The target was an RNA polymerase sigma-70 factor of the ECF subfamily, from Gammaproteobacteria.

Target sequence: MIQAMGEQEARMRESTASRKHCDRAPSDEHELALIRAVARGDRAAFGALHTRYHGLLMRFLVRSTSRRDLVEEVVNDTLWAVWRSASRFRGDSKPRSWVMAIAYRSLMKALRDRPLQAGAMPSTAADGGGDGMAELVDASSDIARAEARDWIRRGLDLLPTEQRVTLELAYFLGQSCEEIAVIMDCAVGTVKARMFHARVRLRNTLPALGGEPEPTNSPKTA

Starting minibinder: SKEDKKLFKRLEISKKVLPEEIKELIEDDEEDDEDEEEKKKIIKFKHSEFSSKLDKVKKNPSSPDNLKDLAWPLVQVYMEYESVIDSRQ

Predicted structure:
Amino acid sequence: MIQAMGEQEARMRESTASRKHCDRAPSDEHELALIRAVARGDRAAFGALHTRYHGLLMRFLVRSTSRRDLVEEVVNDTLWAVWRSASRFRGDSKPRSWVMAIAYRSLMKALRDRPLQAGAMPSTAADGGGDGMAELVDASSDIARAEARDWIRRGLDLLPTEQRVTLELAYFLGQSCEEIAVIMDCAVGTVKARMFHARVRLRNTLPALGGEPEPTNSPKTA
Amino acid sequence: SKEDKKLFKRLEISKKVLPEEIKELIEDDEEDDEDEEEKKKIIKFKHSEFSSKLDKVKKNPSSPDNLKDLAWPLVQVYMEYESVIDSRQ
Repeated sequence: MIQAMGEQEARMRESTASRKHCDRAPSDEHELALIRAVARGDRAAFGALHTRYHGLLMRFLVRSTSRRDLVEEVVNDTLWAVWRSASRFRGDSKPRSWVMAIAYRSLMKALRDRPLQAGAMPSTAADGGGDGMAELVDASSDIARAEARDWIRRGLDLLPTEQRVTLELAYFLGQSCEEIAVIMDCAVGTVKARMFHARVRLRNTLPALGGEPEPTNSPKTA
Repeated sequence: SKEDKKLFKRLEISKKVLPEEIKELIEDDEEDDEDEEEKKKIIKFKHSEFSSKLDKVKKNPSSPDNLKDLAWPLVQVYMEYESVIDSRQ
């Protein structure tokens, strides 16, 4: 009994020392304080978290799924889950990783609960609430930017959601493989495998999207 | 800002592993701040050249495997560029 308590204390000290080696930004400490205040019922702290995360969650989720009809609901569900579960946050991961884990779970739940019906067309990227993303400017370079974004998005939309989320976390949000493993509740090896398989799939599908005209004489999935 | 410096550092690391023809899509530049004497690092993306590379892939489905090998580097560089632009808002 005493030996087990000592081992638990030593493990906690080593965990703390490991986190001392991690790069903790000043914003991580501020966000941790906000989450702890939310756990005590502080509504102003929740408002501050909401302000800090609403835009980030919108951008991440719009990029992570073609289901634009779900994005606002998932953002709202995520922030409500942060409110409800702040008291369970132990501080053993970065605040952003913890929030993004909730967002990922909320997205996956929404996709399971509201599958796209057969024959329904997914929203095109330009129309679904991305109007502010594709602001038209006089320069021809902005047309090229819009075309590049559309082609990239169409390729990414063909990935399984887990692969798409892994790439967005890694390359848009700059998360390490270890952070992604925490966010997605999987082994680091699974993160690396998802990244590898995503690259292979994109290598095979993006050129086909770019070079393939639409040759069908009937609605696509009839 | 500190967030900008982190993003630039990450992008510099990514540029070290990108193919040469993809690295040239991202220009590192320095512009003098008109109200300050300090130089400000700016990242510019050559959207027209990116679109040209994209069009070559789109229009030539029988293109050599080396064009297929550009698909992921193009996606990677564009996603990281977007993160830099997003951080400036």

All structures and effects on binding described here were computed, not measured.

## Design 1

Introducing A71D, L74F and E80W brought a large decline in predicted binding. In the starting design, the binder's third helix had set Ala71 against target Leu206 and Glu80 against Tyr171, while Leu74 grazed Trp151 and Ile152. The variant had no reliable pose. A charge beside Leu206 may have been costly, but the mutations were not tested separately.

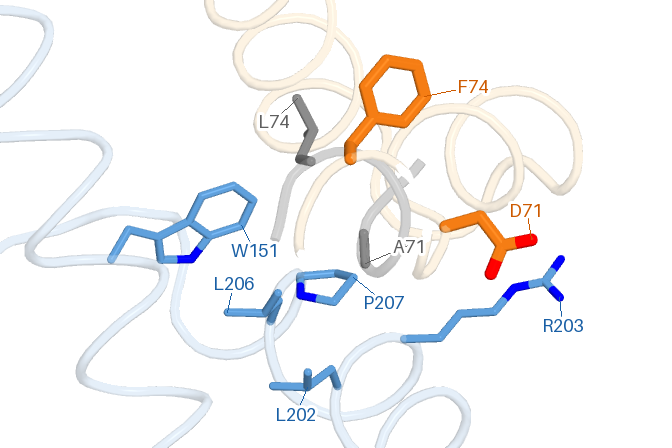
A71D and L74F near target Trp151, Leu202 and Leu206, with old side chains gray, new ones orange and target residues blue. Throughout, dashed lines are the polar contacts of just the one model drawn; the text counts only contacts that most of the models share.

## Design 2

The variant with V57T, D69H and L74F showed a loss of predicted affinity, and its placement was uncertain. Binder Val57, in the second helix, had rested on target Trp151 and Pro207, and Asp69 had formed a salt bridge with Arg203. Added polarity at 57, the missing charge at 69 or extra bulk at 74 could each have contributed.

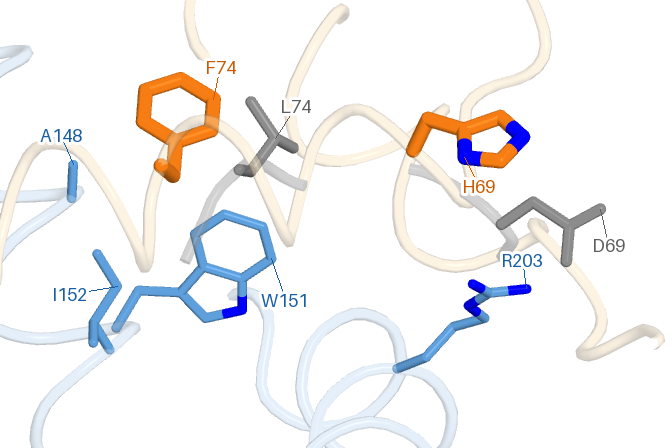
L74F and D69H with target Trp151, Ile152 and Arg203.

## Design 3

Under K68N, A71E and E82P, predicted affinity fell steeply, leaving no dependable pose. Binder Lys68 had lain against target Arg203 and Pro207, and Glu82 had paired with Arg63 and Arg149. Proline removed that acid and tends to break helices, while position 71 again carried a charge.

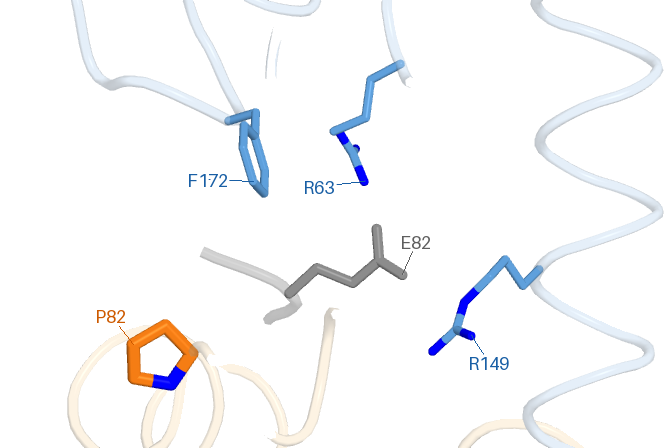
E82P, overlaid on the earlier pose, with target Arg63, Arg149 and Phe172.

## Design 4

With D65F, A71K and S83E, modelled binding suffered badly. Binder Asp65 had only brushed target Arg203, and Ser83 had touched Phe172. No clear pose emerged. Both positive and negative charges at 71 had now accompanied large losses, suggesting, without isolating, a preference for a nonpolar residue beside target Leu206.

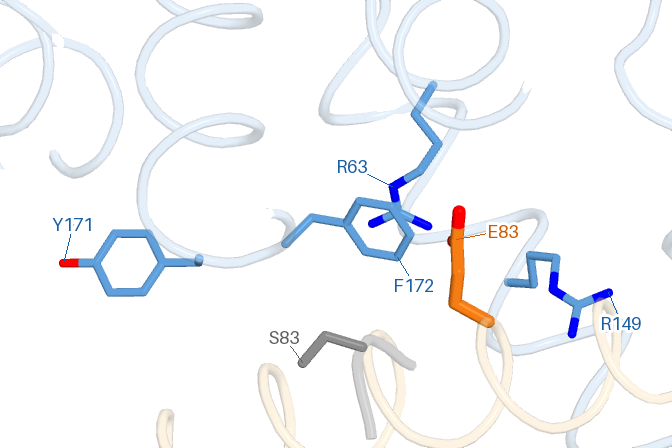
S83E, overlaid on the earlier pose, near target Arg63, Tyr171 and Phe172.

## Design 5

Introducing L54I, K68E and M79E produced a sharp decline in predicted binding and no trustworthy pose. Binder Leu54 had contacted target Ala148 and Trp151, and Met79 had nestled against Leu167, Glu168 and Tyr171. An acid at 79 plausibly suited neither the nonpolar surface nor the neighboring glutamate, though the other mutations may have shared the blame.

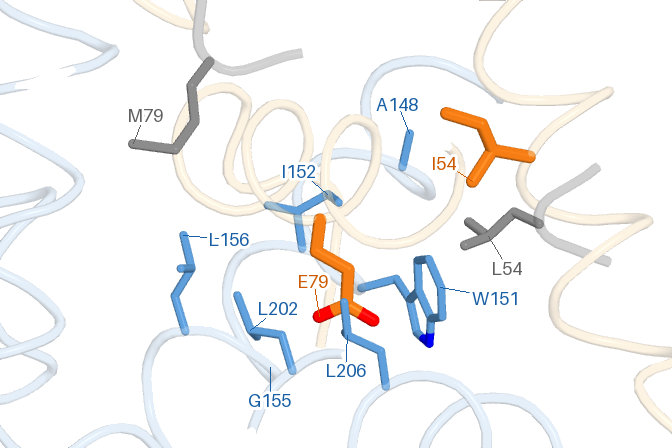
M79E and L54I, overlaid on the earlier pose, with target Trp151, Ile152 and Leu156.

## Design 6

The combination of R10P, K68N and L74V gave a large loss of predicted affinity, with the binder's position unresolved. Binder Arg10, in the first helix, had hydrogen-bonded to the backbone of target Tyr171. Proline could not donate that bond and may have distorted the helix, while the shorter residues at 68 and 74 offered less reach.

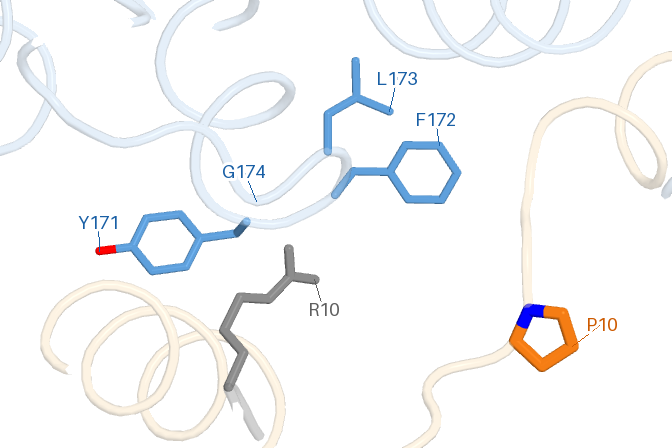
R10P, overlaid on the earlier pose, near target Tyr171 and Gly174.

## Design 7

Under K6M, D69Y and Y78Q, computed affinity dropped far, and no settled pose was found. Binder Lys6 had lacked a steady partner, so the likelier costs were Asp69's salt bridge to target Arg203 and the ring of Tyr78, which had lain against Arg149.

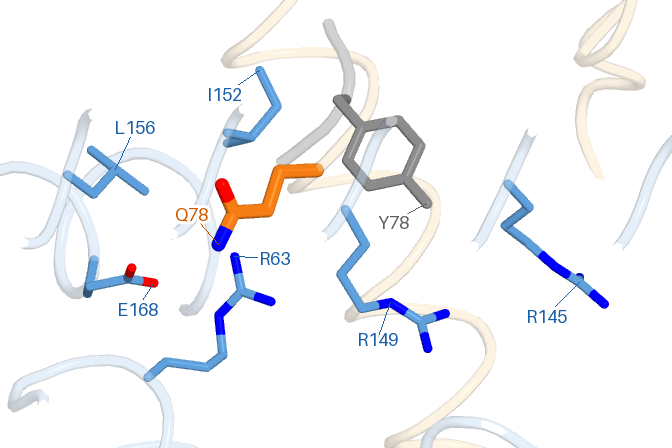
Y78Q, overlaid on the earlier pose, near target Arg149 and Ile152.

## Design 8

With K58I alone, predicted binding suffered and the pose became uncertain. Binder Lys58, in the second helix, had reached target Trp151 and Gly210. Lysine's long, flexible chain can lie along an aromatic ring with its charge exposed to water, which the short, branched isoleucine probably could not imitate.

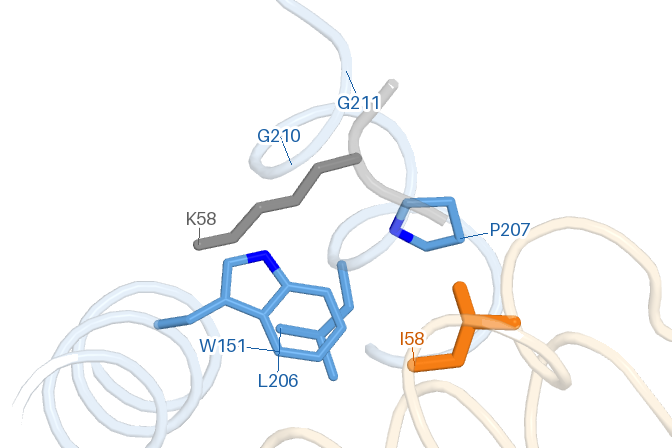
K58I, overlaid on the earlier pose, with target Trp151 and Gly210.

## Design 9

Introducing K68P, E80Y and E82R led to a steep decline in predicted binding, without a convincing pose. Besides altering a contact with target Tyr171, the mutations put proline in the binder's third helix and a positive charge where Glu82 had met target Arg63 and Arg149. Helix distortion and repulsion were both plausible causes.

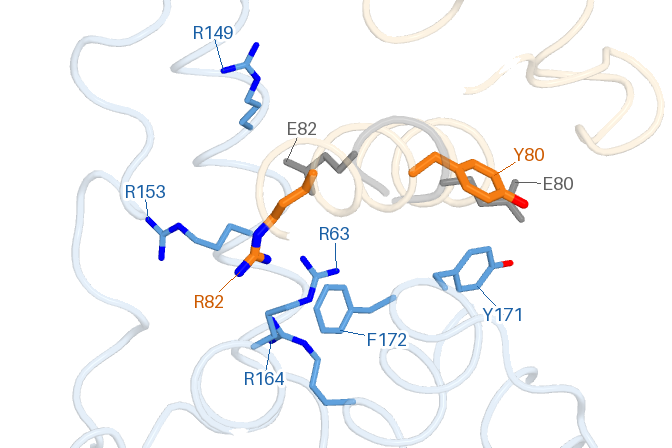
E82R and E80Y near target Arg63, Arg149 and Tyr171.

## Design 10

The variant with L54M, P61S and E80V came out about level in predicted affinity, in a shifted pose. Binder Met54 kept target Ala148 but exchanged Trp151 for Ile152. Val80 only skimmed Tyr171, and loop position 61 still had no steady partner. New contacts, including binder Leu67 on target Pro207, may have offset what was lost. The starting design remained the running best.

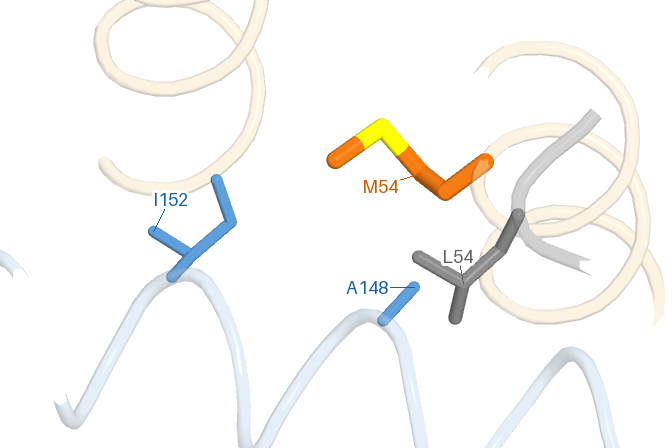
L54M with target Ala148 and Ile152, the old binder overlaid on the new pose.

## Design 11

Under M79A alone, predicted affinity plunged, and the binder could not be placed with confidence. A methyl group could hardly cover target Leu167, Glu168 and Tyr171 as methionine had. This suggested that position 79 needed substantial nonpolar bulk.

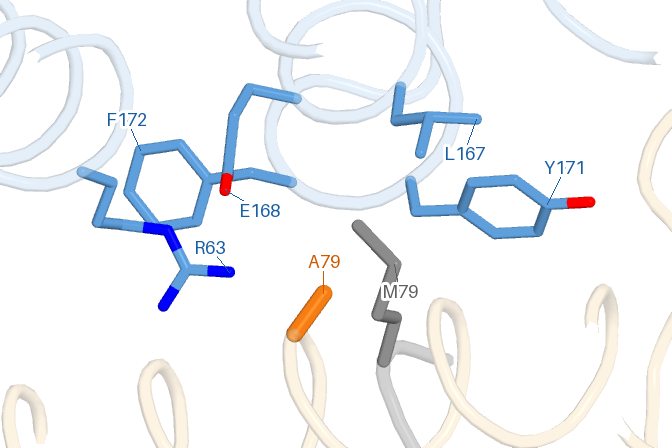
M79A with target Leu167, Glu168 and Tyr171.

## Design 12

With K58I, K68Y and S83G, modelled binding suffered greatly, and no reliable pose remained. K58I had already been unfavorable alone. Replacing binder Lys68 with a rigid ring beside target Arg203 and Pro207, or removing Ser83's side chain near Phe172, may have deepened the loss.

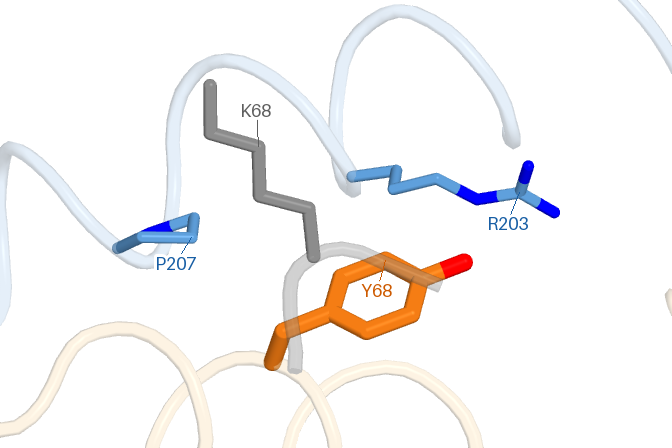
K68Y with target Arg203 and Pro207.

## Design 13

Introducing W72F brought an improvement in predicted binding, and this became the running best. Binder Phe72 touched the same target residues as the tryptophan: Leu167, Tyr171, Arg199 and Leu202. The pose shifted, however, bringing binder Arg10 near the like-charged target Arg154. These contacts did not explain the gain, although the smaller ring may have let the helix seat better.

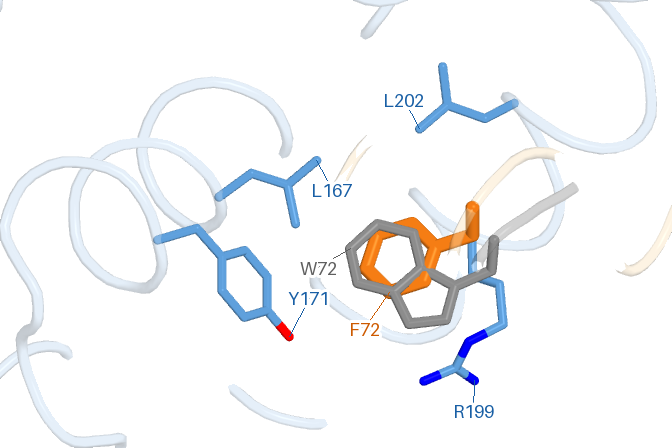
W72F among target Leu167, Tyr171, Arg199 and Leu202.

## Design 14

Adding D65G, Y78S and E80L to the new running best gave a large loss of predicted affinity and no dependable pose. Binder Asp65 had by now formed a salt bridge with target Arg203, Tyr78 had covered Arg149 and Ile152, and Glu80 had still touched Tyr171. Stripping away both the acid at 65 and the ring at 78 probably cost too much.

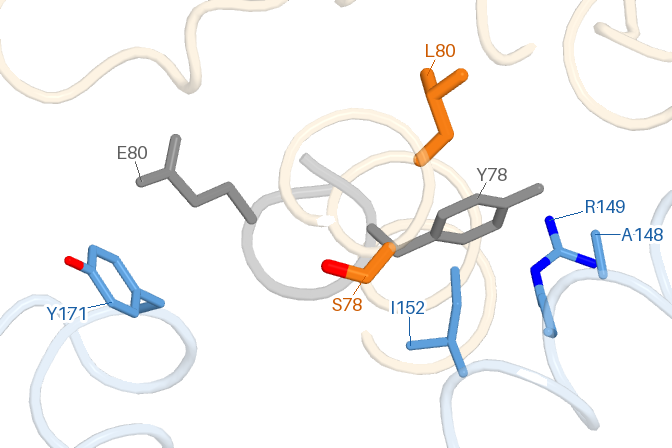
Y78S and E80L, overlaid on the earlier pose, with target Arg149, Ile152 and Tyr171.

## Design 15

Under K6R, L7Y and S83G, predicted affinity moved upward, and all three were carried forward. Binder Arg6 traded lysine's hydrogen bond to the target Glu212 backbone for contact with Gly210, Gly211 and Pro213. Tyr7 kept leucine's partners, Trp151 and Pro207, offering them a broad ring, and binder Leu11 also reached Trp151. Gly83 lost serine's hydrogen bond to the target Phe172 backbone. Better packing along the first helix may have outweighed that loss, though no mutation was isolated.

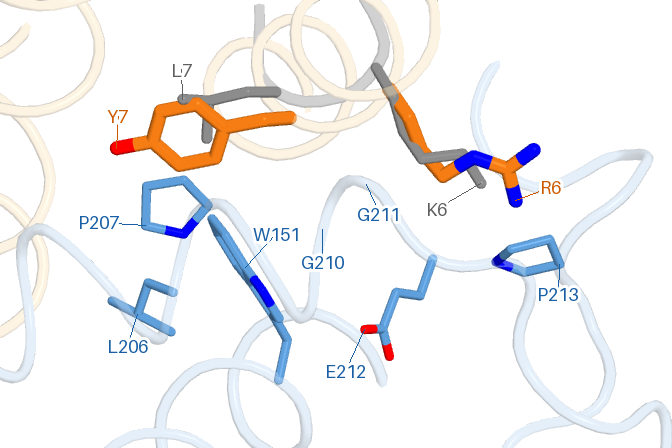
K6R and L7Y with target Trp151, Pro207 and Gly210 through Pro213.

## Design 16

With E21L, Q76E and M79I, predicted binding improved, giving a new running best. Binder Leu21 stayed against target Arg145 but gave up glutamate's salt bridges to Arg145 and Arg149. Glu76 added a hydrogen bond to Tyr171, whose hydroxyl suits a carboxylate partner. Ile79 retained Leu156, Leu167 and Tyr171, left Glu168, and hydrogen-bonded through its backbone to Arg63. Binder Arg6 moved to bond with the target Leu209 backbone. The credit could not be divided, but isoleucine fitted the apparent need for nonpolar bulk at 79.

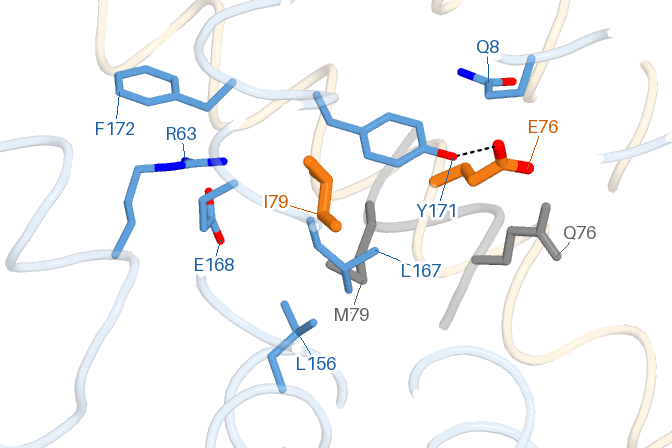
M79I and Q76E with target Arg63, Leu156, Leu167 and Tyr171.

## Design 17

Introducing R10K, K68Y and F72M caused a large decline in predicted binding, with no clear pose. Binder Arg10, despite nearby target Arg154, had lain on Trp151 and hydrogen-bonded to the Leu209 backbone. Lysine lacked its flat guanidinium group, methionine removed the ring at 72, and Lys68 was again replaced. Any of these could have mattered.

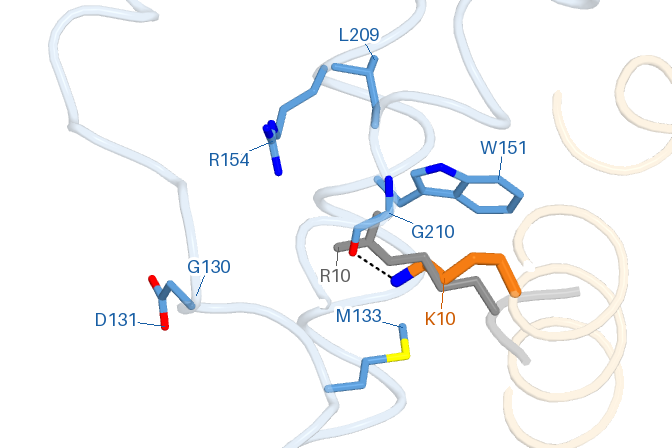
R10K near target Trp151, Arg154 and Leu209.

## What the predictions favored

Design 16 was the best overall, carrying K6R, L7Y, E21L, W72F, Q76E, M79I and S83G. Its predicted binding was far better than the starting design's, with a confidently modelled interface.

Final sequence: SKEDKRYFKRLEISKKVLPELIKELIEDDEEDDEDEEEKKKIIKFKHSEFSSKLDKVKKNPSSPDNLKDLAFPLVEVYIEYEGVIDSRQ

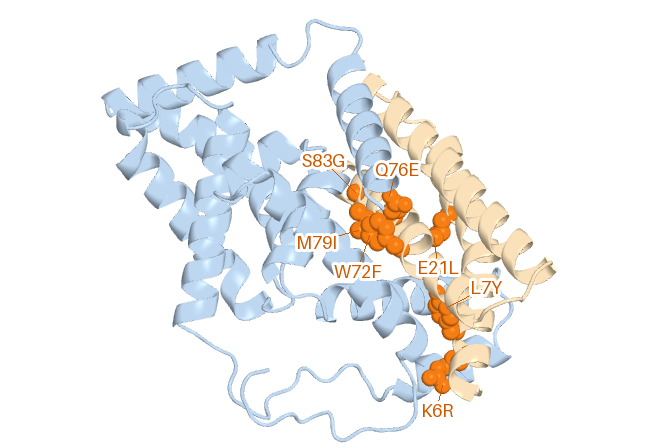
The final complex, with the target pale blue, the binder pale orange and side chains that differ from the start as orange spheres.

The predictions favored a binder whose third helix covered the target's nonpolar surface around Ile152, Leu156, Leu167, Tyr171, Leu202 and Leu206. That meant phenylalanine over tryptophan at binder position 72 and isoleucine or methionine at 79, the positions best supported by single mutations, alongside Ala71, Leu74, Val75 and Tyr78. Binder acids at 65 and 69 met target Arg203, those at 82 and 86 met Arg149 and Arg63, and Glu76 bonded to Tyr171. On the first helix, Tyr7 covered target Trp151 and Pro207, while arginines at 6 and 10 reached the Leu209 backbone.

The predictions disfavored alanine at 79 and, in the starting pose, isoleucine at 58. Less certainly, since these mutations came in groups, they argued against charges at 71 or 79, helical prolines, replacing Lys68 or Tyr78, and removing the acids at 65, 69 or 82.